# Antibody substitutions against a DUF3006 domain-containing protein from Selenomonadaceae

Target sequence: MISAYIDRYEGNLAVLLLGEEMKKVNFPREFLPEDVDEGDYIKIDIALDKEANDAAEQEALELLRD

Starting antibody Fv, numbered sequentially along each chain: VH: EVQLVQSGAEVKKPGESLRISCKGSGYTFTDYSITWVRQMPGKGLEWMGRINPSKSRTNYSPSFQGHVTISADKSISTAYLQWSSLKASDTAMYYCARRGDMASGGGGYWGQGTLVTVSS VL: DIQMTQSPSSLSASVGDRVTITCRASQSNELHLNWYQQKPGKAPKLLIYAASKLQSGVPSRFSGSGSGTDFTLTISSLQPEDFATYYCQQRDSSRYYTFGQGTKVEIK

In silico complex, binder last:
Amino acid sequence: MISAYIDRYEGNLAVLLLGEEMKKVNFPREFLPEDVDEGDYIKIDIALDKEANDAAEQEALELLRD
Amino acid sequence: EVQLVQSGAEVKKPGESLRISCKGSGYTFTDYSITWVRQMPGKGLEWMGRINPSKSRTNYSPSFQGHVTISADKSISTAYLQWSSLKASDTAMYYCARRGDMASGGGGYWGQGTLVTVSS
Amino acid sequence: DIQMTQSPSSLSASVGDRVTITCRASQSNELHLNWYQQKPGKAPKLLIYAASKLQSGVPSRFSGSGSGTDFTLTISSLQPEDFATYYCQQRDSSRYYTFGQGTKVEIK
Repeated sequence: MISAYIDRYEGNLAVLLLGEEMKKVNFPREFLPEDVDEGDYIKIDIALDKEANDAAEQEALELLRD
Repeated sequence: EVQLVQSGAEVKKPGESLRISCKGSGYTFTDYSITWVRQMPGKGLEWMGRINPSKSRTNYSPSFQGHVTISADKSISTAYLQWSSLKASDTAMYYCARRGDMASGGGGYWGQGTLVTVSS
Repeated sequence: DIQMTQSPSSLSASVGDRVTITCRASQSNELHLNWYQQKPGKAPKLLIYAASKLQSGVPSRFSGSGSGTDFTLTISSLQPEDFATYYCQQRDSSRYYTFGQGTKVEIK
């Protein structure tokens, strides 16, 4: 889990400062929760999507039949 | 250059309505919230509330909730502070301010103030 | 709700003095702790942001320190143009801002 600070907006992008080192990243505003504003902290949760990976593998196996 | 320019001084009577304005320039208006601050004669600074212009989201200090309305017209980069019925105790200087940001050095931009005098 | 208590409410000092103003917040948020200077008839001017960062164009005799709930503005050598009222300000986690009641710095 990454703590991030919404430093400002630049049009359709938000400038986020990630972690304790305040690493700058431009992030699309549309993916931010509707209830956040500039000056707020947010949590970013990143994890492997095992279900999506398994589904993709299953689909590939179906295409190889016959 | 970031600038906030407020409307001119007002002299009003109790019970009258009033809307004062704060026009932002030198930046994209919808990228930052605007706050309103009251200063009664000889007194300190009081935070009244804020607006996020892109979402029209407002937050009010409990002391001002229901007494004032904060709004914005993003097509002309302008925020407003409005009373439906002024009281003599509303006599004060009113400032608008834009939030600074951490990445570009703090910021902190203020309008020049609007003096509102409410007397019978 | 955040309460901000400044001390002292006023002080008298001479040019060259070291001046210390304190601000106690009911809740910690260092990224939103600012110090402002206001002279009569003028809008407030930002001096310090994020508790300790000096705003561009502000003389280095101004400094901010502190963490948690206790914060300090220091003027290392008071100058004639520093006689003013000083305010701390903090934003709480519910997007509400609070100013301290102010500290008036006067000529002795």

All structures and binding effects described here are computed predictions, not measurements.

## 1. Heavy 52, 103 and 104; light 31

The first candidate has arginine in place of heavy Asn52 and Ser104, phenylalanine in place of heavy Ala103, and lysine in place of light Leu31. The modelled interface deteriorates, and the starting design stands.

Originally, Asn52 in CDR-H2 hydrogen-bonds to target Asp37. In CDR-H3, the Ala103 backbone bonds to target Asp7 and Ser104 grazes Arg8, while light Leu31 in CDR-L1 rests against target Met22 and Tyr41. The larger heavy-chain residues may crowd these sites, but the candidate cannot be placed reliably enough to tell.

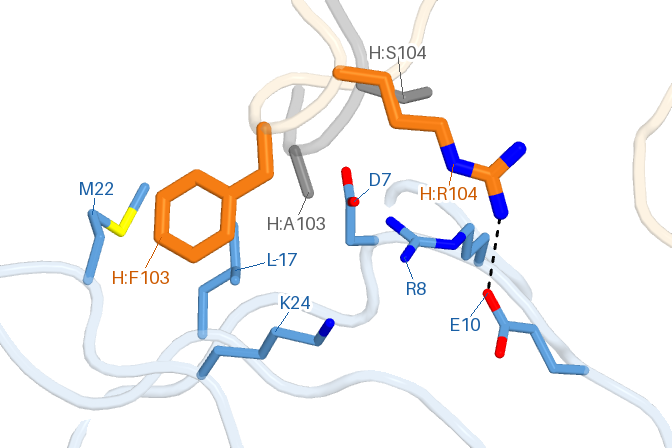
Phenylalanine at heavy 103 and arginine at heavy 104 near target Asp7, Arg8 and Leu17, with old side chains gray, new ones orange and target residues blue. Each close-up shows one of several predicted models, with close polar atoms joined by dashes; the description keeps to bonds found in a majority of the models.

## 2. Heavy 32; light 91 and 95

With phenylalanine in place of heavy Tyr32, serine in place of light Arg91 and glycine in place of light Arg95, the modelled interface deteriorates.

Both CDR-L3 arginines form salt bridges with target Asp40, and Arg95 also pairs with Asp37. Although the new pose is uncertain, neither replacement can supply that charge. This seems a likelier cost than the hydroxyl removed from Tyr32, which lies against target Arg8 in CDR-H1's part of the interface.

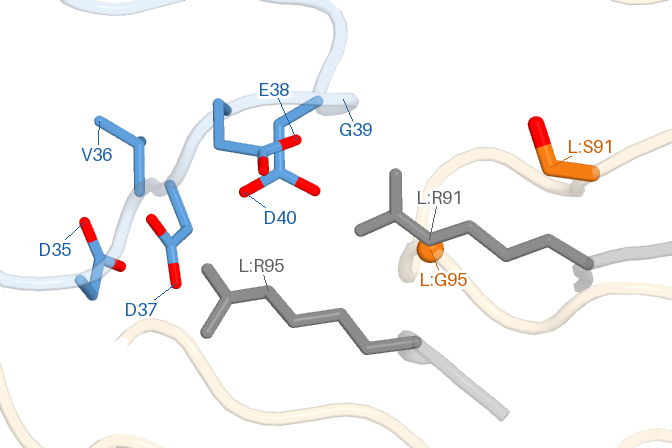
Serine at light 91 and glycine at light 95, with target Asp37, Gly39 and Asp40.

## 3. Heavy 50, 99 and 103

This candidate carries asparagine in place of heavy Arg50, glycine in place of heavy Arg99 and leucine in place of heavy Ala103. Its modelled interface deteriorates relative to the start.

Arg50 in CDR-H2 makes a salt bridge with target Asp37, and Arg99 in CDR-H3 hydrogen-bonds to target Tyr5 and the Asp7 backbone. No dependable pose emerges, but withdrawing positive charge from this acidic surface is plausibly harmful. Leucine could in principle keep the backbone bond of Ala103, though it needs more room.

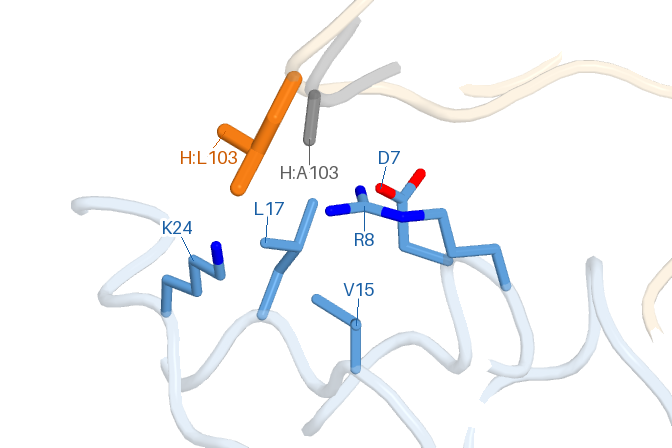
Leucine at heavy 103, with target Asp7, Arg8 and Leu17.

## 4. Heavy 54; light 91 and 95

Arginine in place of heavy Ser54 accompanies leucine in place of light Arg91 and tyrosine in place of light Arg95. The modelled interface deteriorates.

Ser54 in CDR-H2 hydrogen-bonds to Arg29 on a target helix, so an arginine here could meet a like charge. The light-chain substitutions offer bulk but no charge to target Asp37 and Asp40. Both explanations are inferences, since the binding geometry is unresolved.

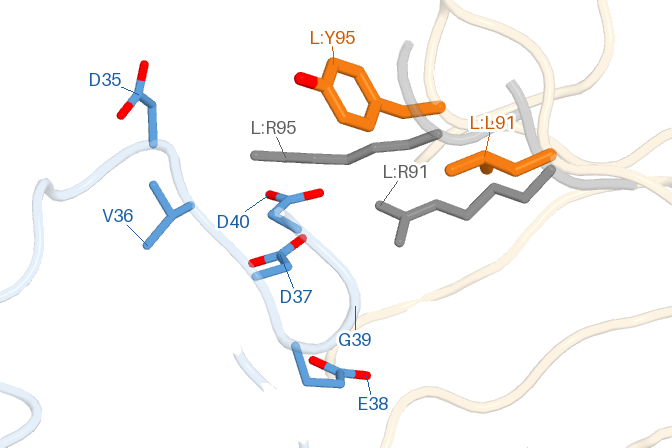
Leucine at light 91 and tyrosine at light 95, with target residues Asp35 to Asp40.

## 5. Heavy 54; light 31

Given aspartate in place of heavy Ser54 and tyrosine in place of light Leu31, the modelled interface improves. This becomes the best design so far.

The hydrogen bond to target Arg29 becomes a salt bridge, suggesting that negative charge suits this spot. Light Tyr31 lies against target Tyr41 without leucine's contact to Met22. Light His32 trades its bond to the target Gly39 backbone for one to Tyr41, which the light Glu30 backbone also engages. Either substitution could account for the gain.

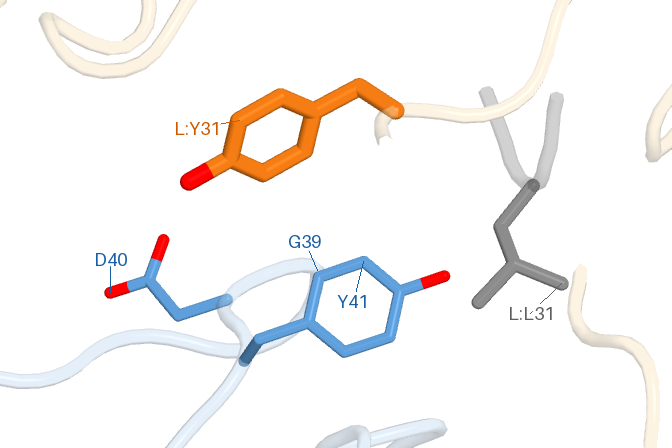
Tyrosine in place of light Leu31, with target Gly39, Asp40 and Tyr41.

## 6. Heavy 50, 52, 102 and 103

The heavy chain takes glutamate in place of Arg50, isoleucine in place of Asn52, threonine in place of Met102 and proline in place of Ala103. The modelled interface deteriorates sharply against candidate 5.

Glutamate would put negative charge where Arg50 pairs with target Asp37, and isoleucine cannot reproduce the side-chain hydrogen bond of Asn52. Met102 covers target Tyr5, Leu17 and Met22, and its backbone, like that of Ala103, bonds to Asp7. Proline lacks the amide hydrogen to donate such a bond. Without a credible pose, these liabilities cannot be separated.

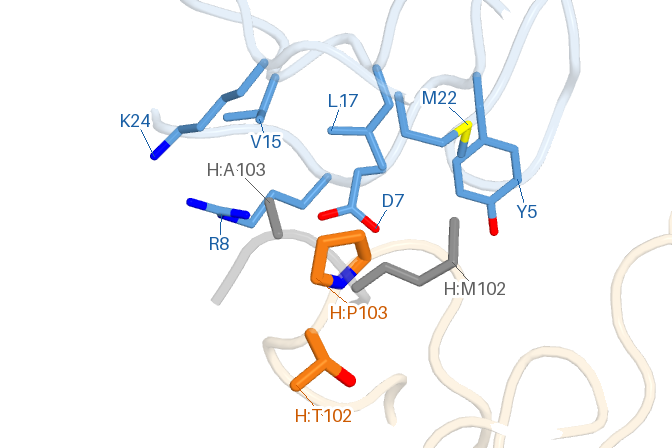
Threonine at heavy 102 and proline at heavy 103, with target Tyr5, Asp7, Leu17 and Met22.

## 7. Heavy 55; light 32

Leucine in place of both heavy Lys55 and light His32 makes the modelled interface deteriorate markedly.

Lys55 in CDR-H2 hydrogen-bonds to the backbone of target Glu34 and Val36. His32 in CDR-L1 touches target Tyr5 and bonds to Tyr41. The candidate's placement is unclear, but leucine's side chain cannot hydrogen-bond at either site, which may explain the loss.

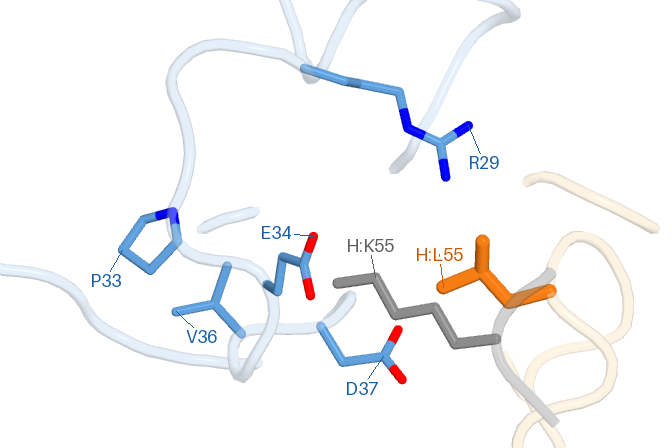
Leucine in place of heavy Lys55, with target Arg29, Glu34 and Val36.

## 8. Heavy 57 and 102

With histidine in place of heavy Arg57 and proline in place of heavy Met102, the modelled interface deteriorates severely.

Arg57 reaches from CDR-H2 into the target's acidic loop, bonding to the Glu34 and Val36 backbone and pairing with Asp37. Histidine is shorter and mostly neutral, and proline may distort CDR-H3 where it meets target Asp7. The prediction settles on no clear arrangement to test either idea.

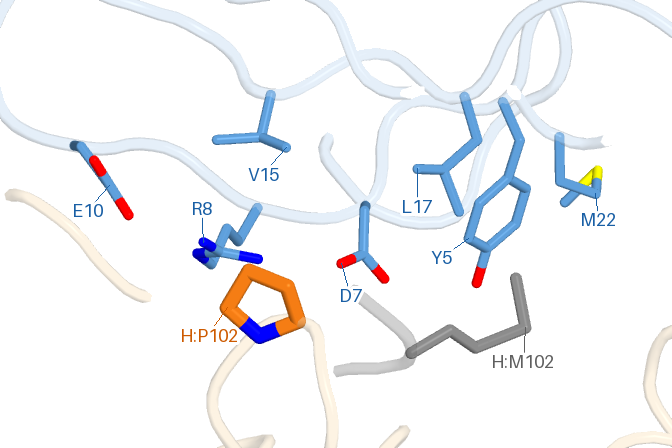
Proline in place of heavy Met102, with target Tyr5, Asp7, Leu17 and Met22.

## 9. Heavy 32, 54, 57 and 101

Here the heavy chain has asparagine in place of Tyr32, serine in place of Asp54, isoleucine in place of Arg57 and lysine in place of Asp101. A large deterioration of the modelled interface follows.

The substitutions remove the residues that form salt bridges with target Arg29 (Asp54), Asp37 (Arg57) and Arg8 (Asp101 in CDR-H3), along with the ring that rests on Arg8. Lysine might relieve the repulsion between Asp101 and target Asp7, but would face Arg8. Lost charge pairing is a reasonable guess, given the uncertain pose.

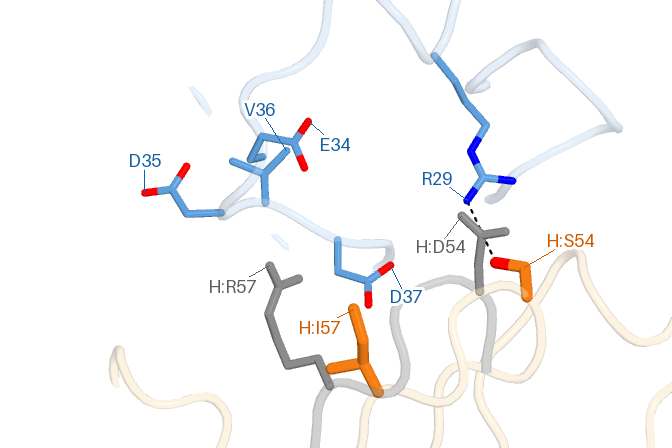
Serine at heavy 54 and isoleucine at heavy 57, with target Arg29, Glu34 and Asp37.

## 10. Heavy 31, 32 and 102

This candidate has tyrosine in place of heavy Asp31, arginine in place of heavy Tyr32 and glycine in place of heavy Met102. The modelled interface improves greatly, making it the best design so far.

In CDR-H1, Asp31 had paired with target Arg29, bonded to the Gly11 backbone and touched Tyr9 and Glu10. Tyr31 instead lies across Arg8 and Glu10. Arg32, despite being near target Arg8, gains a salt bridge to Asp7 and a hydrogen bond to its backbone. Heavy Asp101 no longer sits close to Asp7, and heavy Lys55 exchanges its bond to target Glu34 for one to Tyr9, nearing Arg29.

Gly102 only brushes the target, so methionine's hydrophobic contact appears dispensable in this combination. Better charge matching around Asp7 and a more flexible CDR-H3 may both contribute.

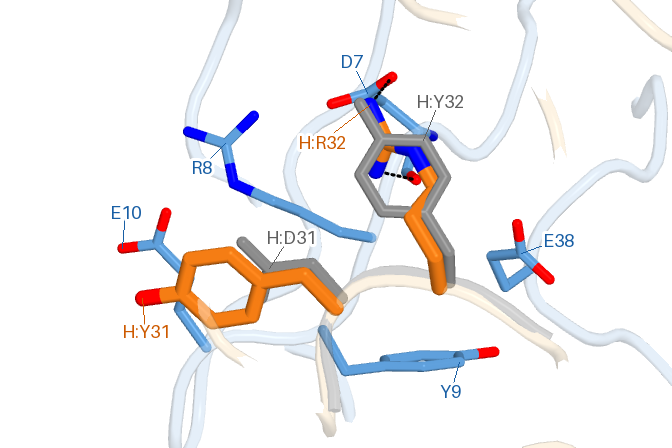
Tyrosine at heavy 31 and arginine at heavy 32, with target Asp7, Arg8 and Glu10.

## 11. Heavy 31, 32 and 104; light 31

Arginine in place of heavy Tyr31, glutamine in place of heavy Arg32, tyrosine in place of heavy Ser104 and phenylalanine in place of light Tyr31 are introduced together. Compared with candidate 10, the modelled interface deteriorates steeply.

Glutamine cannot keep the salt bridge to target Asp7, and Arg31 could repel target Arg8. Tyrosine adds bulk where the Ser104 backbone bonds to target Tyr5, while phenylalanine retains a ring for target Tyr41. The pose is too doubtful to show which matters.

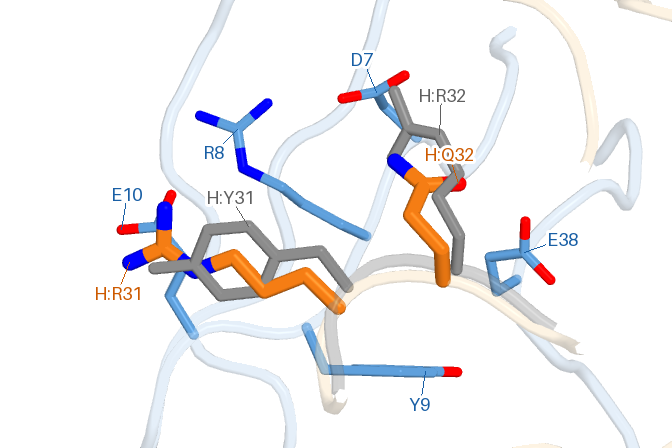
Arginine at heavy 31 and glutamine at heavy 32, with target Asp7, Arg8 and Glu10.

## 12. Heavy 57, 102 and 104; light 91

The substitutions are phenylalanine in place of heavy Arg57, valine in place of heavy Gly102, arginine in place of heavy Ser104 and lysine in place of light Arg91. The modelled interface deteriorates substantially.

Phenylalanine cannot reproduce the polar hold of Arg57 on target residues Glu34 to Asp37. Valine and arginine enlarge CDR-H3 near target Tyr5, and lysine keeps the charge for Asp40 but may miss the bond to the Gly39 backbone. No trustworthy pose is available, although every replacement of Arg57 has accompanied a large loss.

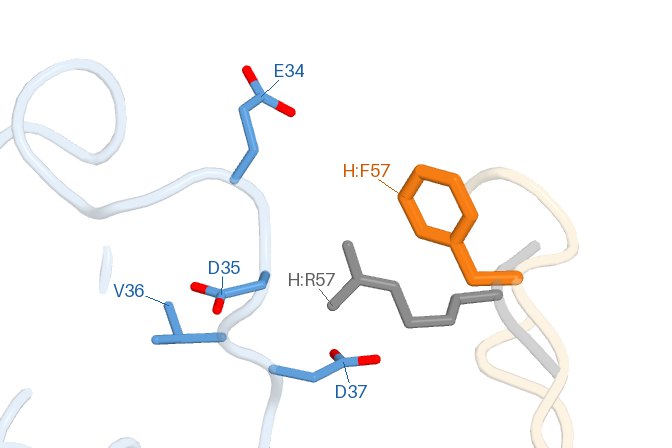
Phenylalanine in place of heavy Arg57, with target residues Glu34 to Asp37.

## 13. Heavy 55 and 101; light 30 and 32

The candidate combines asparagine in place of heavy Lys55, glutamate in place of heavy Asp101, aspartate in place of light Glu30 and tyrosine in place of light His32. The modelled interface improves, and this is now the best design so far.

Asn55 gives up lysine's bonds to target Tyr9 and Val36 but bonds to Asp37, and removes a positive charge near Arg29. Light Tyr32 keeps the contact with target Tyr41 and adds a bond to the Gly39 backbone. Heavy Asp54 now touches target Tyr9, and heavy Ser104 bonds to Tyr41. Heavy 101 and light 30 make no persistent contact before or after, so the other two substitutions are likelier contributors.

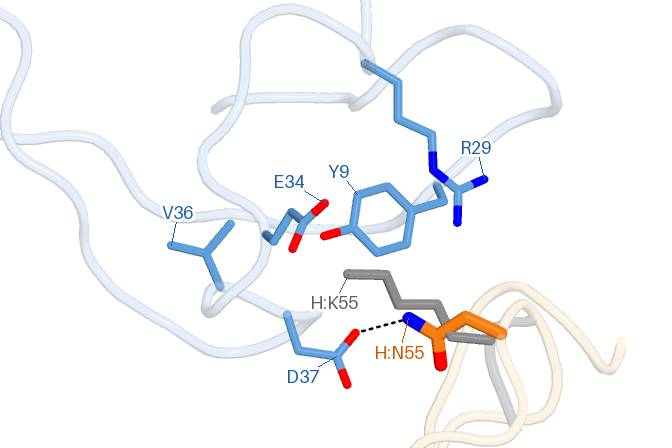
Asparagine in place of heavy Lys55, with target Tyr9, Arg29 and Asp37.

## 14. Heavy 54 and 99; light 32

With tyrosine in place of heavy Asp54, threonine in place of heavy Arg99 and tryptophan in place of light Tyr32, the modelled interface deteriorates strongly against candidate 13.

Tyr54 spreads over target Tyr9, Gly11 and Arg29, but exchanges the salt bridge for hydrogen bonds. Thr99 bonds only to target Glu38, whereas arginine paired with Asp7 and Glu38 and engaged Tyr5. Trp32 preserves tyrosine's contacts. The heavy Gly102 backbone gains a bond to target Asp7, but heavy Ala103 leaves Met22 and heavy Ser104 releases Tyr5 and Tyr41. The added aromatic surface apparently cannot offset the lost charge pairs and loosened CDR-H3.

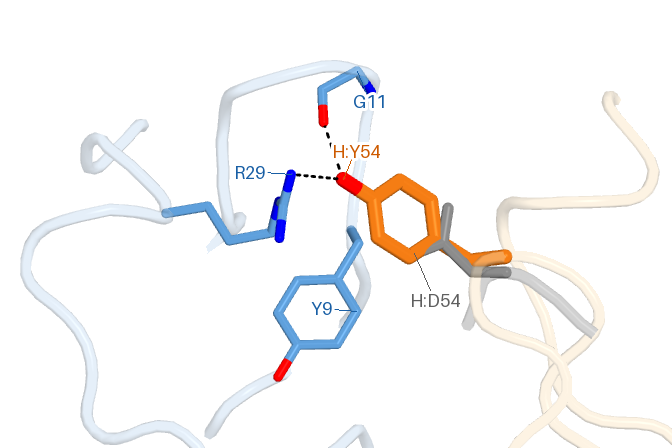
Tyrosine in place of heavy Asp54, with target Tyr9, Gly11 and Arg29.

## 15. Heavy 31 and 52

Lysine in place of both heavy Tyr31 and heavy Asn52 leads to a pronounced deterioration of the modelled interface.

Tyr31 lies against target Arg8 and Glu10, and Asn52 hydrogen-bonds to Asp37. Lysine might repel Arg8 at the first site and be too long for the second, where heavy Arg50 and Arg57 already supply positive charge. The poorly defined pose leaves both possibilities open.

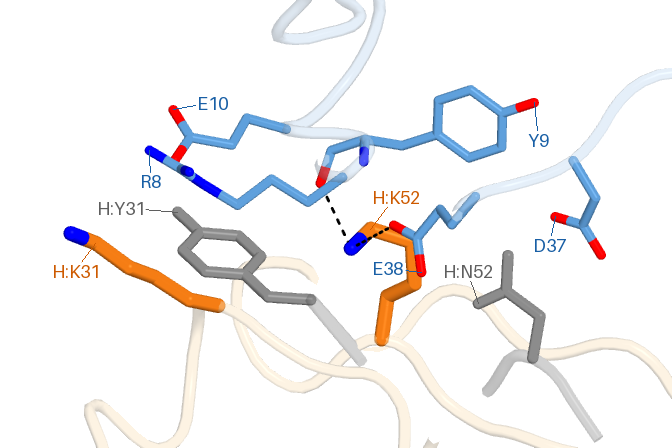
Lysine at heavy 31 and 52, with target Arg8, Glu10 and Asp37.

## What the predictions favor

Candidate 13 is the best design overall, carrying the substitutions of candidates 5, 10 and 13. Its modelled interface is much improved over the start, though predicted with only moderate confidence.

Final sequence: VH: EVQLVQSGAEVKKPGESLRISCKGSGYTFTYRSITWVRQMPGKGLEWMGRINPDNSRTNYSPSFQGHVTISADKSISTAYLQWSSLKASDTAMYYCARRGEGASGGGGYWGQGTLVTVSS VL: DIQMTQSPSSLSASVGDRVTITCRASQSNDYYLNWYQQKPGKAPKLLIYAASKLQSGVPSRFSGSGSGTDFTLTISSLQPEDFATYYCQQRDSSRYYTFGQGTKVEIK

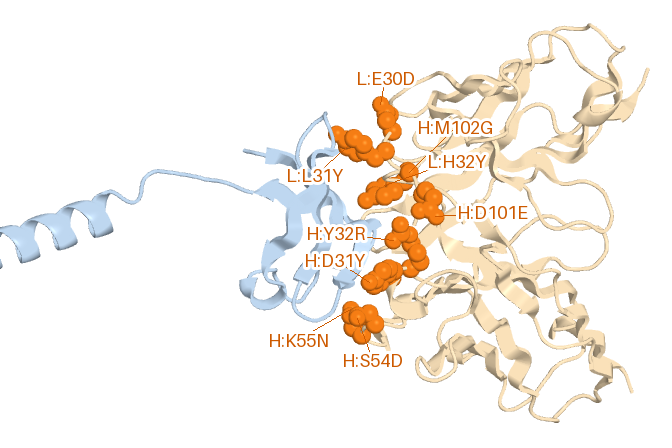
The final complex, with the target pale blue, the binder pale orange and side chains that differ from the start as orange spheres.

Because every candidate changes several residues, these preferences are inferred from combinations. The predictions chiefly favor arginines facing the target's acidic residues: heavy 32 and 99 at Asp7, heavy 50 and 99 at Glu38, heavy 50 and 57 at Asp37, and light 91 and 95 at Asp40. Compact hydrogen-bonding residues complete this surface, with heavy Asn52 and Asn55 at Asp37 and heavy Ser33 at Glu38.

Target Arg29 appears to suit aspartate at heavy 54. Tyrosines are favored at heavy 31, against target Arg8 and Glu10, and at light 31 and 32, around Tyr41. Near target Tyr5, the favored CDR-H3 has small residues: Gly102, Ala103 and Ser104.

The predictions argue against removing those arginines, placing positive charge at heavy 31, 52 or 54, exchanging polar loop contacts for hydrophobic side chains, and putting proline at heavy 102 or 103 or bulk at heavy 103 or 104.